# A nanobody against a Sulfobacillus DUF4160 protein

The target was a DUF4160 domain-containing protein from Sulfobacillus.

Target sequence: MPPFAEIMGWRAYIYGKDHPLPHFHLRKAGQSVSIDIMTGELLEGQLPGKILREVQQWLAVHREDVLRAWTAVRNGQMPPWIQD

Starting nanobody, numbered sequentially rather than by an antibody scheme: EVQLLESGGGLVQPGGSLRLSCAASGRTFSNYRMGWFRQAPGKGREFVATILLIGGNTYYGDSVKGRFTISRDNSKNTAYLQMNSLRAEDTAVYYCAAIRLDRDGDTVRVYGYYWGQGTQVTVSS

All structures and outcomes here were predicted by computation, and none was checked by experiment.

## CDR2 and the surface around target Met38

The first mutant combined p.Tyr59Leu in CDR2 with p.Asp102Met in CDR3. The binder's Tyr59 lay against target Met38 and Arg63, while Asp102 had no lasting partner. Predicted affinity was higher, and this became the running best. Leu59 kept both contacts and added Leu67 on the target's helix, whereas Met102 found no steady contact. Binder Leu52 gained target Met38 as Phe47 lost it, and a hydrogen bond from binder Gly44 to target Asn75 disappeared. Leucine probably suited this largely nonpolar patch, though neither substitution was tested alone.

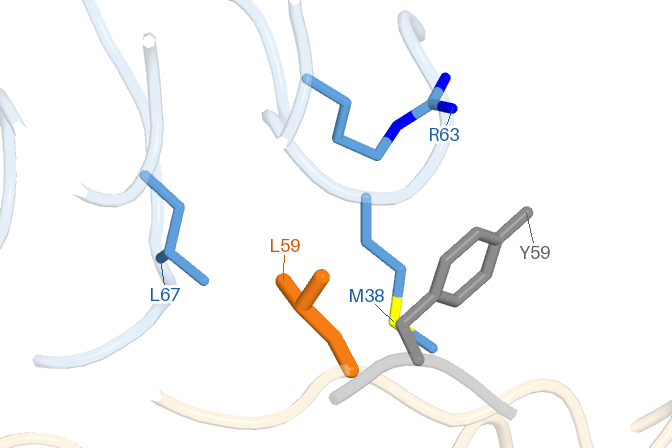
The p.Tyr59Leu substitution, with the old side chain gray, the new one orange, and target Met38, Arg63 and Leu67 blue. The close-ups each come from a single predicted structure, whose polar contacts are dashed; the description keeps to bonds found in a majority of the models.

Next, p.Asn57Gly removed a CDR2 side chain that only grazed target Met38. The calculation favored it, and it was carried forward. Gly57 remained just as peripheral, and binder Leu52 lost touch with target Thr39. The contacts did not explain the gain; glycine may have eased the loop's backbone geometry.

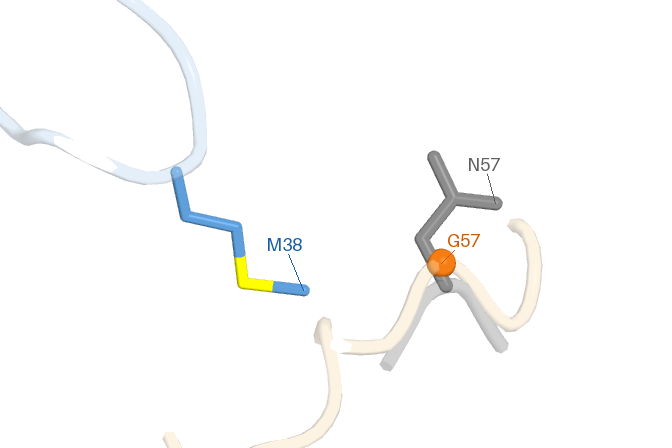
The p.Asn57Gly substitution beside target Met38.

## CDR3 and the target's His19 to Leu21 loop

The binder's Tyr113 rested on target His19 and Pro20, and p.Tyr113Gln exchanged its ring for a flexible amide. This mutant was far inferior to the running best by the score. It could not be placed reliably on the target, leaving no new contacts to interpret. Histidine and proline both pack well against aromatic rings, and glutamine probably offered too little nonpolar surface.

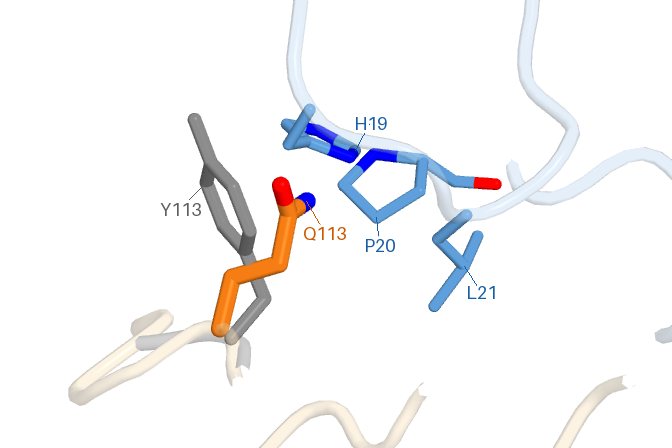
The p.Tyr113Gln mutant laid onto the earlier design's pose, with target His19, Pro20 and Leu21.

Two CDR3 valines changed together in p.Val108Met and p.Val110Asn. Val108 contacted target Glu41 and shared a backbone hydrogen bond with target Leu42, while Val110 leaned on target His19. The pair was predicted to be very harmful. Met108 preserved both interactions, but Asn110 scarcely reached the histidine. That suggested lost packing at position 110, although a cost from methionine could not be excluded.

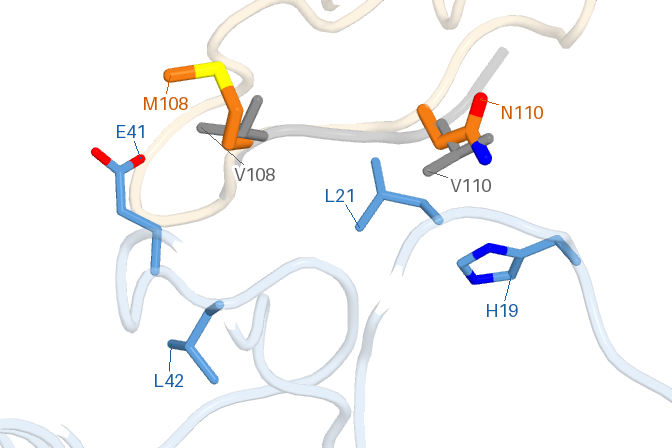
The p.Val108Met and p.Val110Asn substitutions among target His19, Leu21, Glu41 and Leu42.

Another mutant paired p.Ile99Leu with p.Val110His, altering the isoleucine that covered target Pro20 and Leu21 and the valine against target His19. It underperformed badly in silico, and its binding orientation was uncertain. Shifted branching at 99 or a bulky polar ring at 110 could each have spoiled a close fit to the loop.

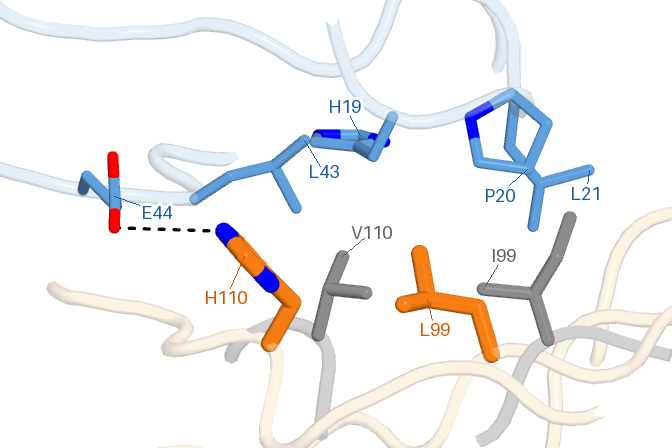
The p.Ile99Leu and p.Val110His substitutions with target His19, Pro20, Leu21, Leu43 and Glu44.

## CDR1 and CDR2 near target Asp36 and Met38

In CDR2, p.Leu52Asn replaced a leucine that lay on target Met38. The mutant was superior by the score and became the running best. Asn52 still met the methionine, and binder Arg33 now packed against target Leu21 and Met38. The smaller, polar side chain may have let that arginine settle closer to the target.

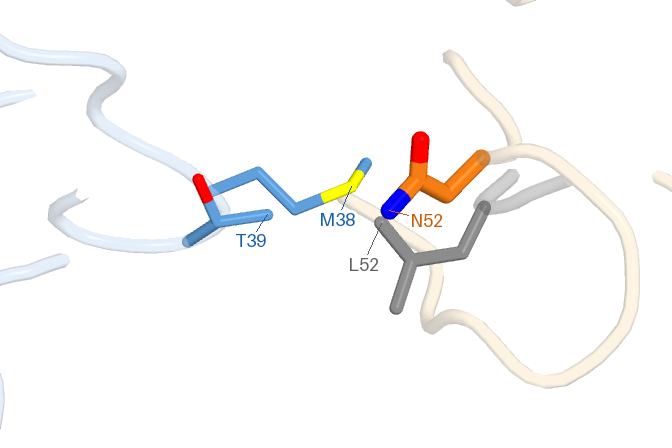
The p.Leu52Asn substitution next to target Met38 and Thr39.

One position earlier, p.Ile51Leu altered a residue with only a glancing contact to target Met38. Predicted affinity was much lower. Leu51 was equally marginal, and binder Leu101 came away from target Leu21, which hardly accounted for so large a drop. This position usually points into the nanobody's core, so the change in shape may have disturbed the support beneath CDR2.

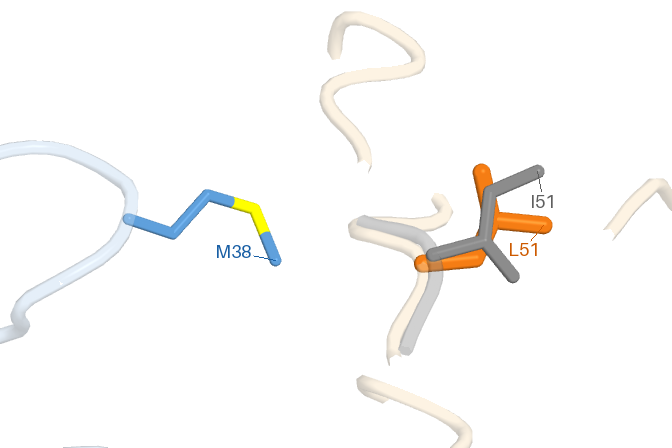
The p.Ile51Leu substitution near target Met38.

The substitutions p.Arg33Lys and p.Thr58Gly came together. Arg33 in CDR1 formed a salt bridge with target Asp36 besides touching Leu21 and Met38; binder Thr58 merely brushed that methionine. The calculation strongly disfavored the pair. Lys33 bridged to both Asp36 and Glu41 on the target but traded its former packing for Asp36 and Leu43, while Gly58 stayed peripheral. Despite some new packing elsewhere, binder Arg103 lost its salt bridge to target Glu41, and Leu101 lost target Leu21. Positive charge alone may not have replaced arginine's broad guanidinium group, or glycine may have loosened CDR2.

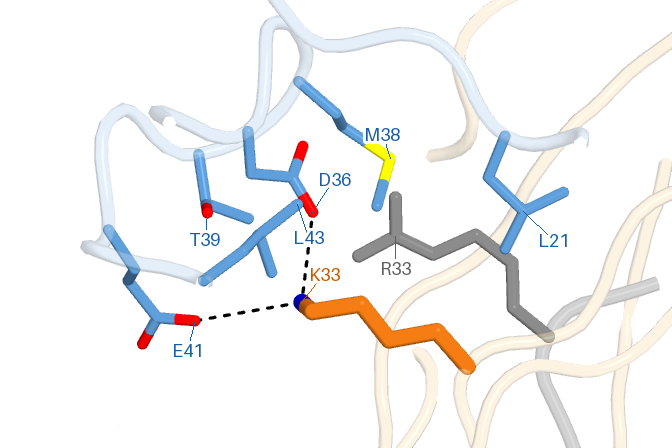
The p.Arg33Lys substitution among target Leu21, Asp36, Met38, Thr39, Glu41 and Leu43.

## Around target Glu41 and Leu21

With p.Arg103Asp, the CDR3 residue that paired with target Glu41 reversed its charge. This was predicted to be very harmful. Asp103 held no persistent contact, and packing was also lost between binder Arg33 and target Met38 and between binder Asp62 and target Arg68. The likeliest cause was the missing salt bridge, perhaps compounded by repulsion from an acidic surface.

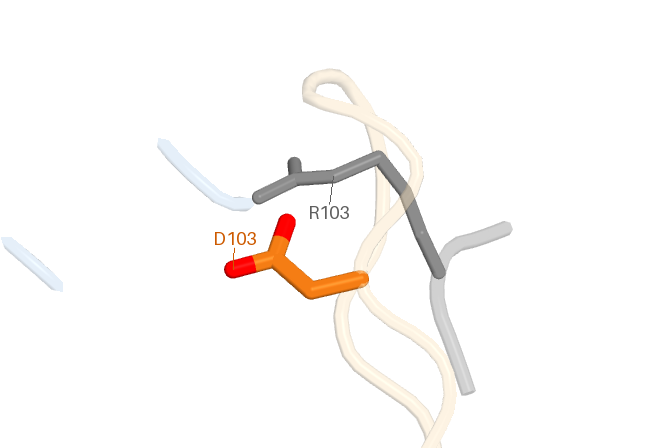
The p.Arg103Asp substitution, with the old binder laid onto the new pose and no target residue near enough to draw.

The next mutant carried p.Ile99Tyr and p.Arg109Tyr. Binder Ile99 sat on target Pro20 and Leu21, whereas Arg109 only skimmed target Leu43. By the score it was far inferior, and no dependable arrangement of the complex emerged. Tyrosine may have been too large for position 99, though the two effects could not be separated.

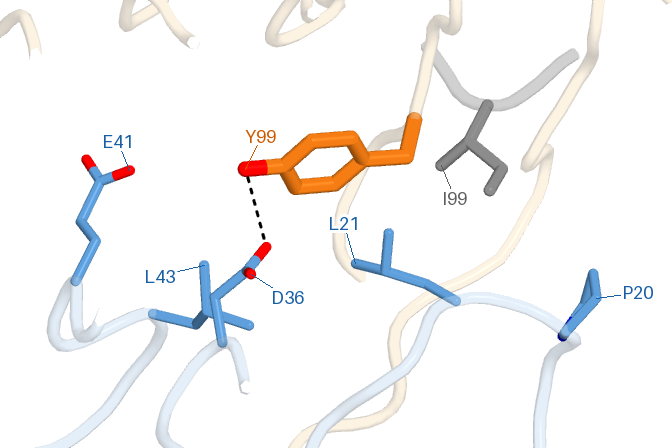
The p.Ile99Tyr substitution with target Pro20, Leu21, Asp36, Glu41 and Leu43.

Then p.Arg33Tyr and p.Tyr113Asp changed the arginine that engaged target Leu21, Asp36 and Met38 and the tyrosine over target His19 and Pro20. Predicted affinity fell steeply, and the model could not settle on a binding mode. Tyrosine could not supply the salt bridge, and aspartate offered little packing surface, so either might have been responsible.

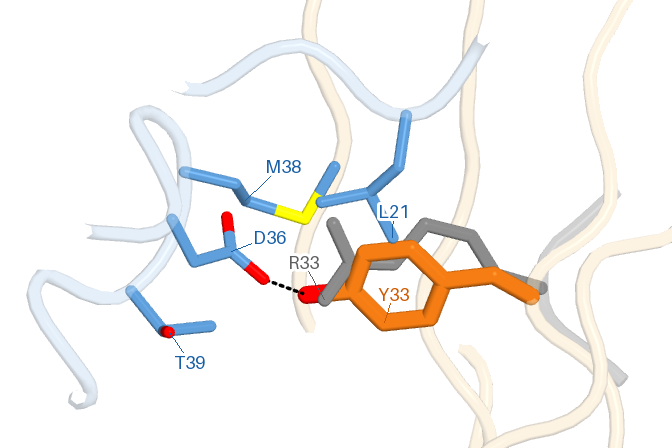
The p.Arg33Tyr substitution beside target Leu21, Asp36, Met38 and Thr39.

## CDR3 along target Leu42 and Leu43

In CDR3, p.Asp106Gln was combined with p.Tyr113Ile. Asp106 had made slight contact with target Leu42, and Tyr113 had covered target His19 and Pro20. The pair was predicted to be harmless but no real advance, so the running best stayed. Gln106 packed against the target's Leu42 and Leu52 and hydrogen-bonded to the backbone of its Leu47, while Ile113 kept only target Pro20. Binder Leu59 and Thr107 gained contacts as Phe37, Ile99 and Leu101 lost some. Gains and losses plausibly cancelled.

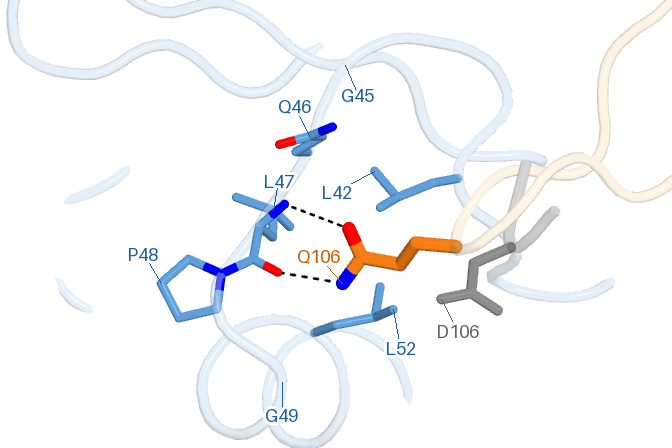
The p.Asp106Gln substitution with target Leu42, Gly45 through Gly49, and Leu52.

The neighboring substitution p.Thr107Glu replaced a threonine resting on target Leu43. It underperformed the running best by a wide margin in silico. Glu107 contacted target Leu42 instead. Besides giving up the original packing, it brought a negative charge to a stretch bearing target Glu41 and Glu44, which probably repelled it.

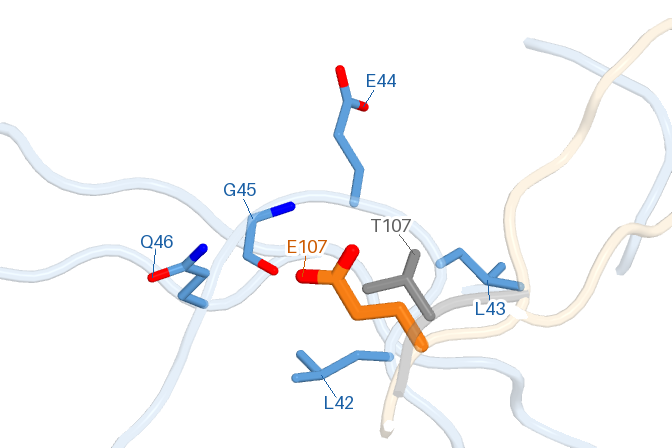
The p.Thr107Glu substitution along target Leu42 through Gln46.

## The target's helix and its Pro20 loop

Back in CDR2, p.Leu59Phe put a ring where leucine touched target Met38, Arg63 and Leu67. It was heavily disfavored by the calculation. Phe59 retained Met38 but lost both helix contacts, and binder Arg33 left target Met38 while gaining a salt bridge to Glu41. Since the original tyrosine had also missed Leu67, a branched aliphatic side chain seemed to fit here better than a flat ring.

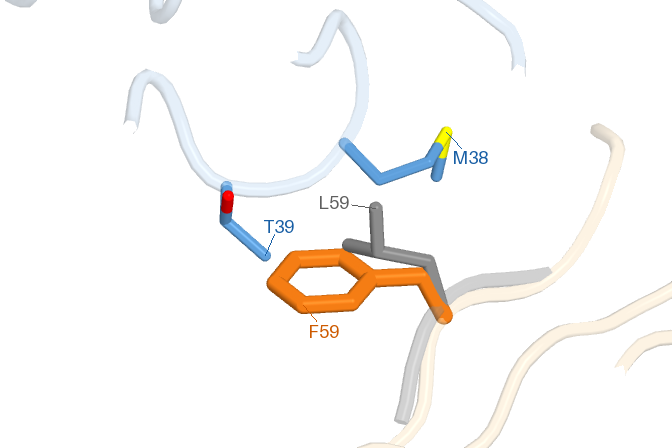
The p.Leu59Phe substitution near target Met38 and Thr39, with the old binder laid onto the new pose.

The substitution p.Ile99Arg changed the CDR3 residue lying over target Pro20 and Leu21. Predicted affinity was far lower, with no trustworthy placement of the nanobody. A long, charged side chain presumably suited these nonpolar residues poorly. Every mutant that altered Ile99 had fared similarly, but only this one isolated the position.

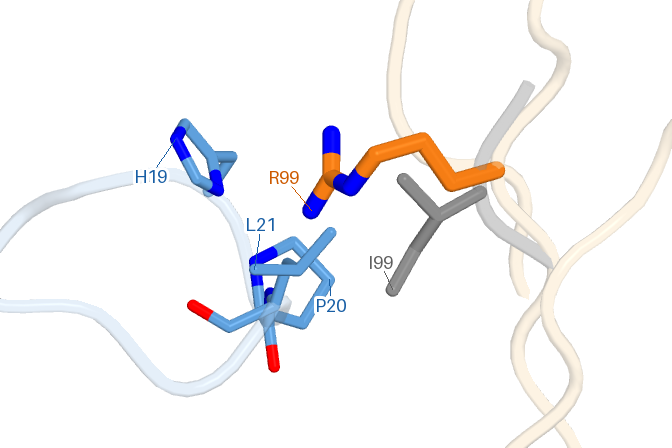
The p.Ile99Arg mutant laid onto the earlier design's pose, with target His19, Pro20 and Leu21.

With p.Tyr113Phe, the ring against target His19 and Pro20 gave up just its hydroxyl. The change was predicted to be harmful, though less so than glutamine. Phe113 held Pro20, but both it and binder Val110 lost His19, and binder Phe37 and Leu101 also shed contacts. As with isoleucine, nonpolar bulk apparently sufficed to contact the proline, while the hydroxyl may have helped seat CDR3 against the histidine.

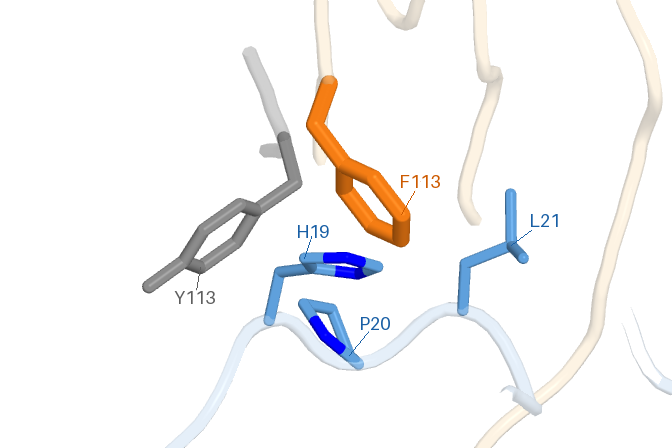
The p.Tyr113Phe substitution beside target His19, Pro20 and Leu21.

## The interface as a whole

The best design overall carried p.Leu52Asn, p.Asn57Gly, p.Tyr59Leu and p.Asp102Met. Its predicted affinity was far higher than that of the starting nanobody, and its interface was modelled with confidence.

Final sequence: EVQLLESGGGLVQPGGSLRLSCAASGRTFSNYRMGWFRQAPGKGREFVATINLIGGGTLYGDSVKGRFTISRDNSKNTAYLQMNSLRAEDTAVYYCAAIRLMRDGDTVRVYGYYWGQGTQVTVSS

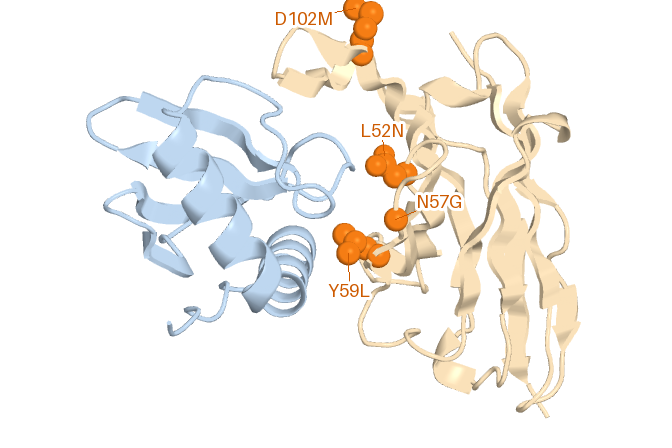
The final complex, with the target pale blue, the binder pale orange, and side chains that differ from the start as orange spheres.

The predictions favored a binder that enclosed the target's His19 to Leu21 loop with closely fitting, largely nonpolar side chains: isoleucine at 99, valine at 110 and tyrosine at 113. They also favored arginines at binder positions 33 and 103, opposite target Asp36 and Glu41, and threonine over glutamate at 107. Binder Val108 supplied a backbone hydrogen bond to target Leu42. Framework Phe37, Phe47 and Trp115 added packing, and Asp62 and Lys65 formed salt bridges to the target's helix, but these were never varied.

The room for improvement appeared mainly in CDR2, around target Met38, where the calculation preferred compact residues: asparagine at 52, glycine at 57 and leucine at 59, with Ile51 left intact. It argued against acidic side chains facing the target's Glu41 to Glu44 stretch, a ring at binder position 59, and charged or small polar replacements for the residues covering target His19, Pro20 and Leu21.